# Reading a nanobody interface on a START-like domain

The surface our binder covers combines a helical face with neighbouring strands and loops, where acidic side chains lie among hydrophobic ones. It belongs to a START-like domain-containing protein from a Bacteroidota bacterium.

Target sequence: MVERVKLDLEFVIKSSPTILFQYLSTPSGLVEWFCDDVNIKGSKSYIFFWDGEENPAELVKKVNGKLVKFKLLNNPAEEYFQFEVTKDELTGDIGLLITDFVDADEVEDMNMIWESQVSDLRHALGLA

Starting nanobody: QVQLAETGGGLVQPGGARTLSCAASESLSSFRFMGWYRQAPGKPRELVAEITKRGYTSYGDSLKGRFTISRDNAANTVNLQMNNLAPEDTALYYCNALRRGPGSVSAYWGQGTQVTVSS

Computed backbone of the complex, before any changes:
Amino acid sequence: MVERVKLDLEFVIKSSPTILFQYLSTPSGLVEWFCDDVNIKGSKSYIFFWDGEENPAELVKKVNGKLVKFKLLNNPAEEYFQFEVTKDELTGDIGLLITDFVDADEVEDMNMIWESQVSDLRHALGLA
Amino acid sequence: QVQLAETGGGLVQPGGARTLSCAASESLSSFRFMGWYRQAPGKPRELVAEITKRGYTSYGDSLKGRFTISRDNAANTVNLQMNNLAPEDTALYYCNALRRGPGSVSAYWGQGTQVTVSS
């Protein structure tokens, strides 16, 4: 059995917090960088698609302009992924804090995935 | 099972150019990330170039401008154009591709193709 570990990744995103949050929390925004498609059923039931595969999820927490948290229903109940808008107190830089869970031996590969997805996010925001 | 096959390596003179090609056994659209890495003897593997699913690129330090990564969806290949090659570019060049799942990632690597820069 491979141990599951928590990832916390932080990226500087030179965008307004409001625009960034739209890309973290809406179907039209999420499909630009995070997933291939996403469908919402009701207020909290989501289906994320990667490679044509359905991944049912629940929106567990949303704080407008700040944070969105999802649980993937086919993953362990204690796991989640989360996007949080941050602001550096010294520089005023706006950032994105990503929380995820992964097999311990896949950490480097998942870091590469998130870096690639955030690159897509920056381009969608007009930043690169 | 996903297979990646690199071609285009070989011996090249300093200042020369070379194009490497990575053919994938599946559609490139199934990968979140594709890239080229290289490893010289006794050194760690290092990033050369990467391209995202949406086509955005980035490069290892000091390689931008000499090296260009591109994707050919019709040929199902990811290509690396290398210009103005120097002896320090001598290395085994690897193609990779990553596929994202829910809380998981699958990584695929080619066998590598050797580029040797010498007269």

Residues are numbered sequentially along each chain, not by an antibody scheme. Every structure here, and every gain, loss or tie, comes from computation and not from measurement.

At the outset, the binder's CDR1 and CDR2 meet the target's helix around S116 and D120, while CDR3 reaches from helical I113 across to W50 and R4 on the strands. Each round mutates the best design so far and is judged against it.

## Round 1: S30R

Q: How is predicted binding affected by S30R?

A: It isn't, really. The binder's S30, in CDR1, only grazes target D51, whereas arginine lies against it and forms a salt bridge. The charges suit each other, but an exposed ion pair may barely repay the cost of shedding water and immobilizing a long side chain. Serine stays.

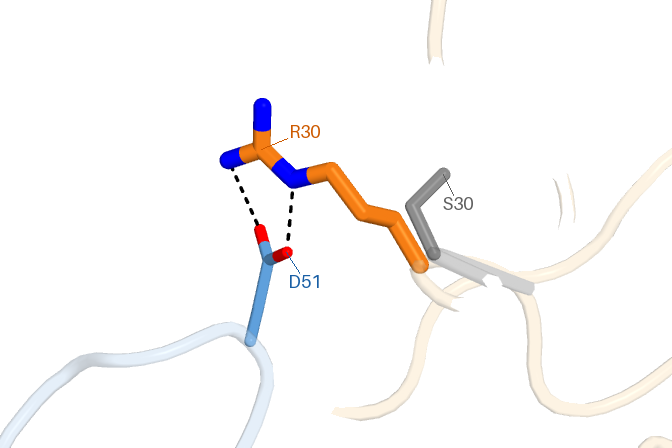
S30R beside target D51, with the old side chain gray, the new one orange and the target's residues blue. In every panel, a dashed line is a polar contact in that particular model; a bond that most other predictions lack is treated as absent in the text.

## Round 2: L98I

Q: Is the interaction with the target likely to be reinforced by L98I?

A: No, it is likely to be badly undermined. Leucine at this CDR3 position rests on the target's helical M112 and I113; with isoleucine, the binder cannot be placed reliably. Both are hydrophobic and equal in size, so isoleucine's branching nearer the backbone is the probable difficulty. We keep leucine.

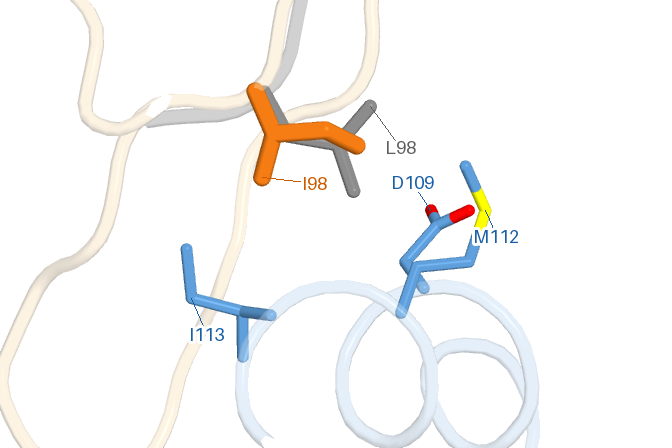
L98I with target D109, M112 and I113.

## Round 3: G103L

Q: Is the G103L variant predicted to bind worse than the best design so far?

A: Yes, far worse. G103 in CDR3 hydrogen-bonds through its backbone to target R4, and the leucine variant has no trustworthy bound arrangement. Glycine permits close approaches and backbone angles that other residues resist, and this loop may need that freedom. Glycine remains.

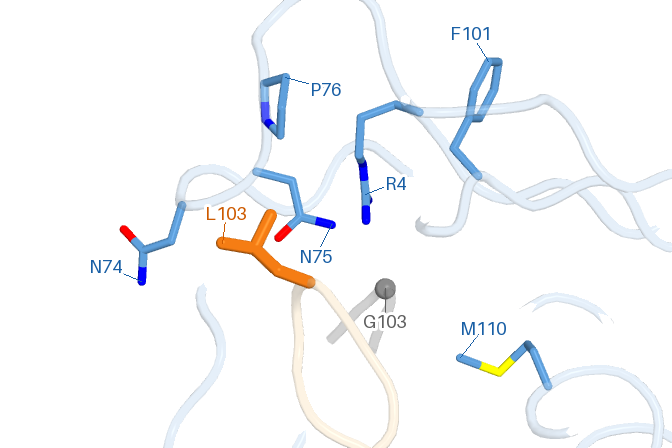
G103L amid target residues including R4, N75, F101 and M110.

## Round 4: S30N

Q: What is the call on S30N: keep, cut or indifferent?

A: Cut; predicted binding worsens. Serine's light touch on target D51 gives way to a complex that cannot be modelled with confidence. Asparagine could in principle donate a hydrogen bond to aspartate, and the contacts do not explain why it fares poorly.

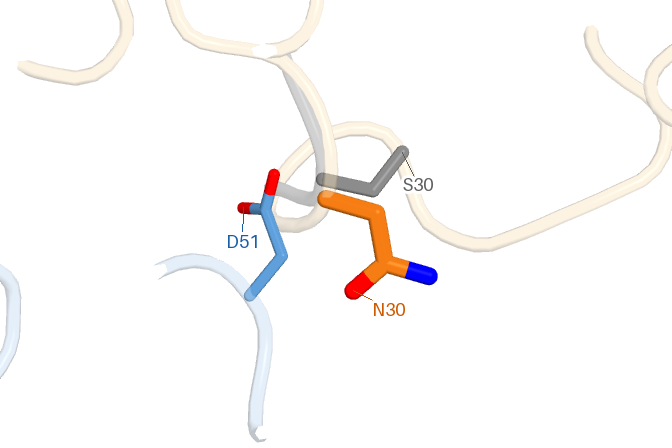
S30N near target D51.

## Round 5: G103V

Q: Should we expect the G103V variant to bind worse than the best design so far?

A: Yes, much worse. Valine replaces the glycine whose backbone meets target R4, and again no dependable binding geometry emerges. It is smaller than leucine yet also costly, which suggests that this part of CDR3 has little tolerance for a branched side chain. We stay with the starting design.

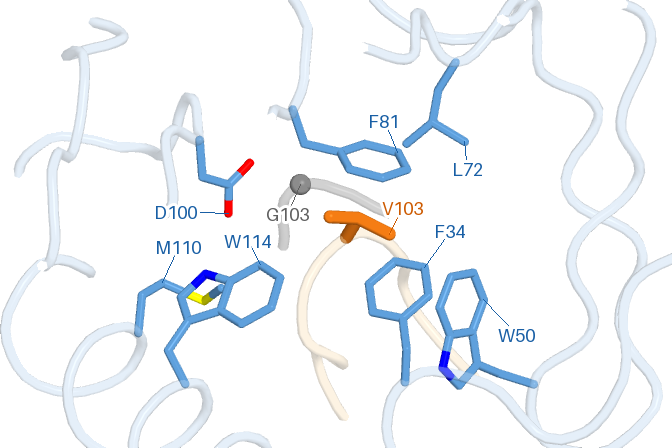
G103V with target residues including W50, L72, M110 and W114.

## Round 6: R54G

Q: What does R54G do to predicted binding?

A: It improves it. The binder's R54, in CDR2, lies against target E32 and D120 and forms a salt bridge with E32. Glycine gives that up, and its backbone hydrogen-bonds to D120. Plausibly the loop now settles closer to the helix, gaining more than a flexible ion pair supplied. R54G is carried forward.

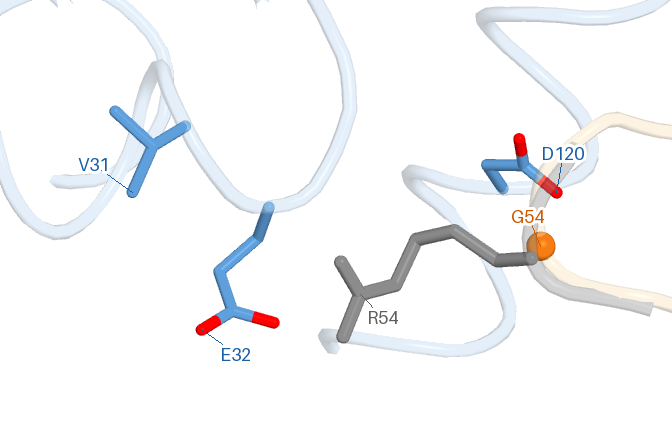
R54G with target V31, E32 and D120.

## Round 7: P102A

Q: Is P102A likely to reinforce the interaction?

A: No, it is likely to weaken it greatly. In CDR3, P102 sits against target N55. Alanine keeps that contact and adds packing on L72 and a backbone hydrogen bond to N75, while binder R32 switches its salt bridge from target D36 to D120. The added contacts do not explain the loss, though giving up proline's rigidity may contribute. Proline stays.

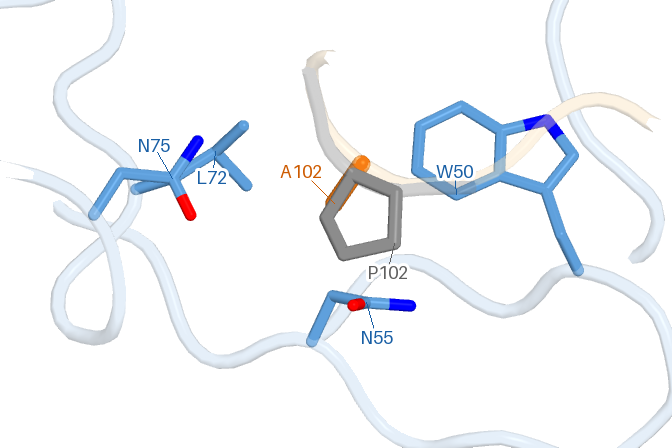
P102A with target W50, N55, L72 and N75.

## Round 8: G103L

Q: With R54G in place, is the G103L variant predicted to bind worse than the best design so far?

A: Yes, by a wide margin. Glycine still offers its backbone to target R4, and leucine still leaves the binder's placement uncertain. The change in CDR2 apparently does nothing to make room in CDR3, so G103L is dropped.

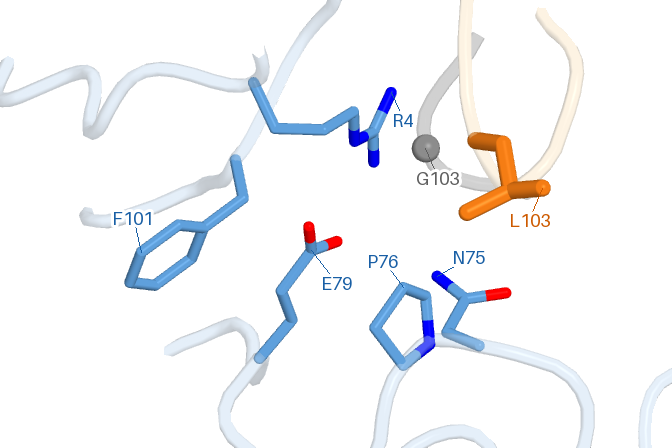
G103L with target R4, N75, P76, E79 and F101.

## Round 9: T57S

Q: Keep, cut or indifferent on T57S?

A: Keep; predicted binding improves. Neither threonine nor serine at this CDR2 position makes lasting contact with the target. Elsewhere, binder R32 gains a hydrogen bond to the backbone of target W33, so removing a methyl group may act indirectly, by letting the loops shift. The best design so far is now R54G/T57S.

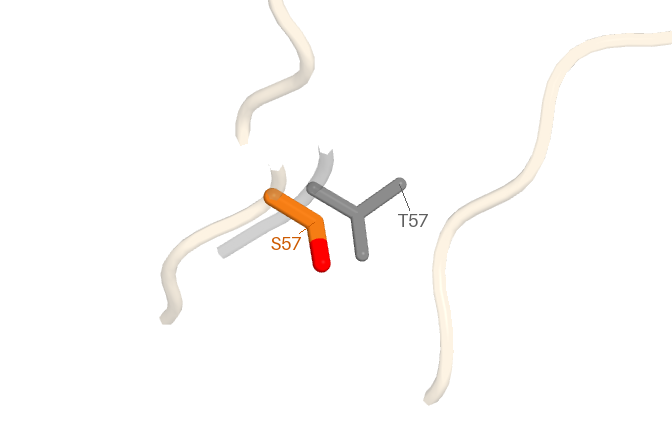
T57S, with no target residue close enough to be drawn.

## Round 10: P102A

Q: On the R54G/T57S background, should P102A bind worse than the best design so far?

A: Yes, it is expected to be far worse. Alanine again extends proline's contact with target N55 to L72 and the N75 hydrogen bond, but binder R32 loses its bond to the target's W33 backbone. A local gain may be costing the fit elsewhere. We retain proline.

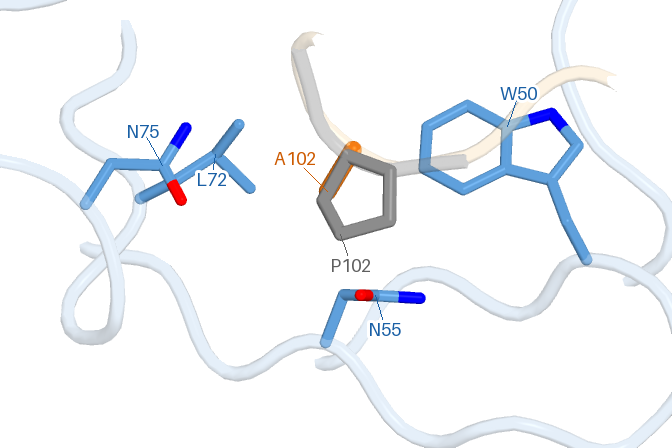
P102A beside target W50, N55, L72 and N75.

## Round 11: Y56Q

Q: How does predicted binding respond to Y56Q?

A: Very negatively. Y56 in CDR2 only brushes target S119 and D120 in this background, yet with glutamine no convincing complex is found. So light a contact hardly explains the drop; the broad ring may cover the helix or brace CDR2 as a flexible amide cannot. Tyrosine stays.

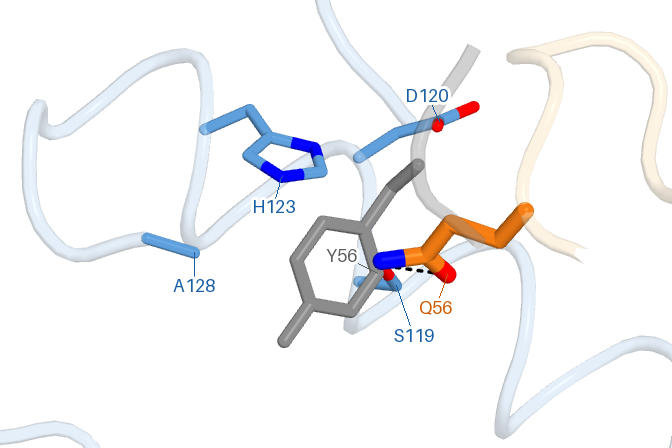
Y56Q with target S119, D120, H123 and A128.

## Round 12: S30Y

Q: Is the interaction likely to be strengthened by S30Y?

A: No, it is likely to be much weaker. Tyrosine presses on target D51, which serine scarcely reaches. Binder Y56 gains packing on target D120 and binder R99 a salt bridge to target E53, but the bond from binder R32 to the W33 backbone disappears. A bulky neutral ring may unsettle CDR1 without compensating the acid beside it. The mutation is discarded.

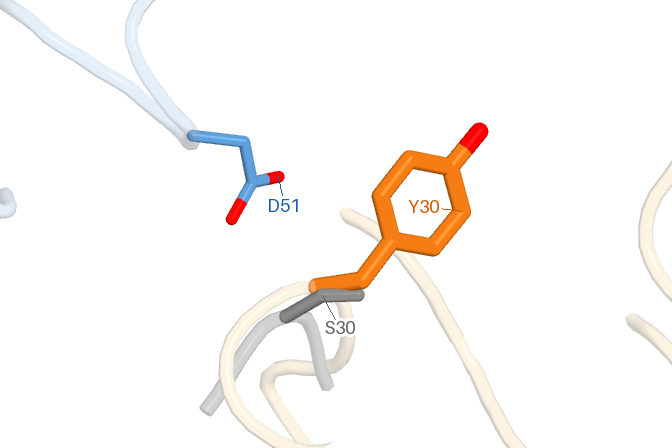
S30Y against target D51.

## Round 13: S30D

Q: Is the S30D variant predicted to be a poorer binder than the best design so far?

A: Yes, far poorer. Where serine only skims target D51, aspartate puts a negative charge right against it, so repulsion is the natural inference. Of the replacements tried here, only the positively charged one holds level. We keep serine.

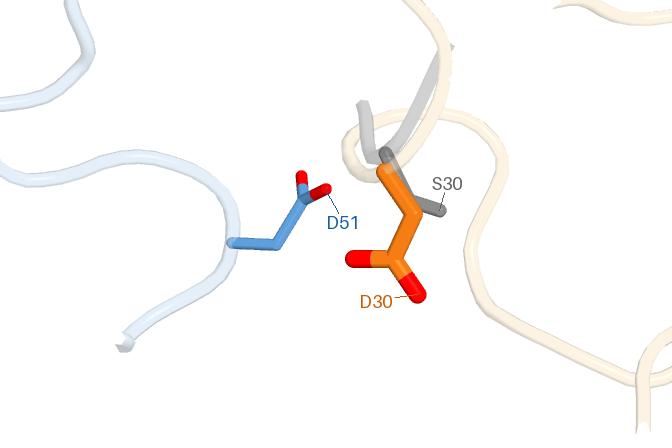
S30D next to target D51.

## Round 14: T52L

Q: What is the verdict on T52L: keep, cut or indifferent?

A: Cut; predicted binding declines. T52 in CDR2 rests on target S116 and hydrogen-bonds to D120. Leucine preserves the packing but has no hydroxyl for the bond. Binder R32 also leaves target C35 and D36 for a salt bridge with D120, which seems an inadequate substitute for the original polar arrangement.

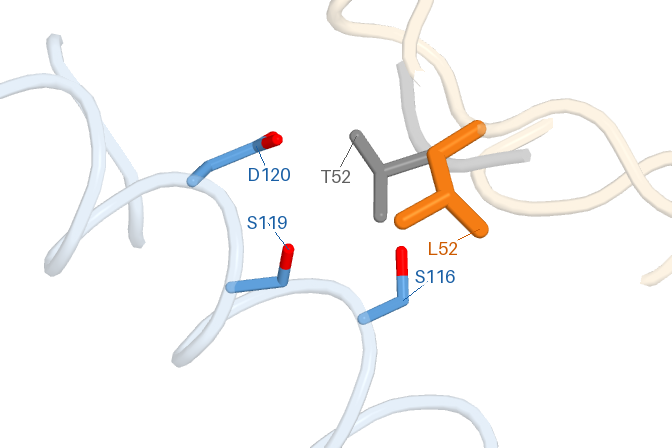
T52L with target S116, S119 and D120.

## Round 15: K53F

Q: Should we expect the K53F variant to bind worse than the best design so far?

A: No, it should bind better. K53 in CDR2 forms a salt bridge with target D36, whereas phenylalanine just grazes S116 and D120. Binder R32 also loses its bond to the W33 backbone, and binder L98 its packing on target M112. These contacts do not account for the gain, although lysine may have been redundant with R32 near D36. We carry forward K53F/R54G/T57S.

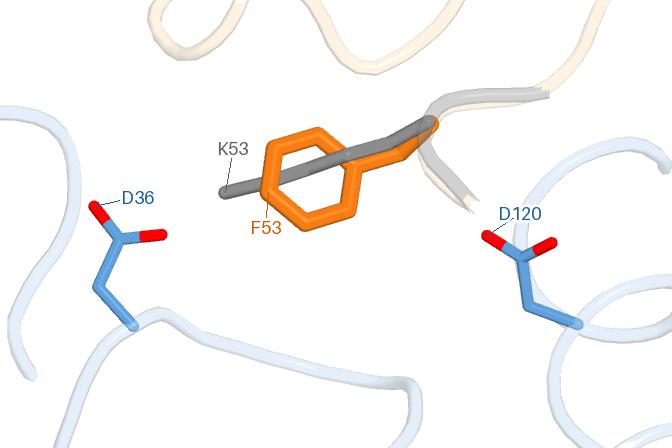
K53F with target D36 and D120.

## Round 16: R99K

Q: How is predicted binding affected by R99K?

A: Hardly at all. Arginine and lysine at this CDR3 position both form a salt bridge with target D51, suggesting that positive charge matters more than the group carrying it. With nothing gained, arginine stays.

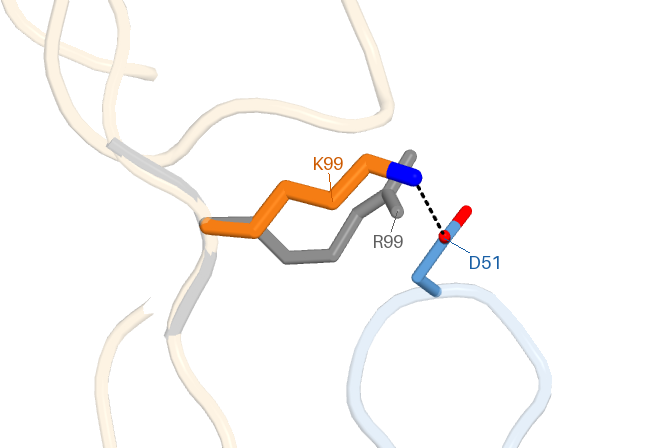
R99K beside target D51.

## Round 17: P102A

Q: On the K53F/R54G/T57S background, is P102A likely to reinforce the interaction?

A: Yes, it likely is. Here proline already touches target W50, N55 and L72, with a backbone hydrogen bond to N75, and alanine keeps all but the W50 contact. Binder R32 regains its bond to the W33 backbone, while binder R100 gains packing on target M110 and loses its salt bridge to target D100. Perhaps the loop is now already seated where alanine fits. The mutation is kept, reversing its earlier outcomes.

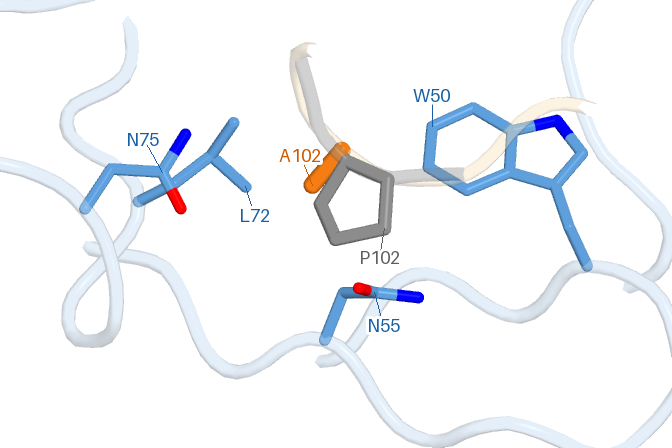
P102A among target W50, N55, L72 and N75.

## What this target asks of a binder

The best design overall is K53F/R54G/T57S/P102A, with a confidently modelled interface and predicted binding far better than the start.

Its sequence: QVQLAETGGGLVQPGGARTLSCAASESLSSFRFMGWYRQAPGKPRELVAEITFGGYSSYGDSLKGRFTISRDNAANTVNLQMNNLAPEDTALYYCNALRRGAGSVSAYWGQGTQVTVSS

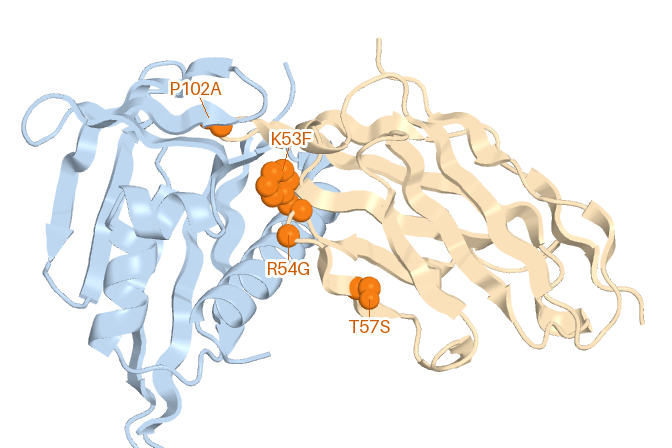
The whole final complex, with the target pale blue, the binder pale orange and the side chains that differ from the start as orange spheres.

Along the target's helix, the predictions favor leucine at binder position 98 against I113, and small residues that hydrogen-bond to D120: T52 through its hydroxyl and G54 through its backbone. Nearby they favor aromatic F53 and Y56, the latter against target H123, and serine at 57.

In CDR3 they favor glycine at 103, facing target R4, and either arginine or lysine at 99 for target D51. Alanine at 102 helps only once K53F has joined the other CDR2 mutations.

Other parts of the modelled interface rest on residues never varied. Binder R32 spans target W33, D36 and the helix; binder R100 lies against target W50, M110, I113 and W114; and hydrophobic F33 and V105 of the binder cover target M112 and M110, respectively.

The predictions disfavor aspartate, tyrosine or asparagine in place of the binder's S30, isoleucine at 98, branched side chains at 103, and loss of the hydroxyl at 52 or the ring at 56. They also caution against equating more contacts with a better design: salt bridges can be dispensable, and a mutation's value can depend on the rest of the binder.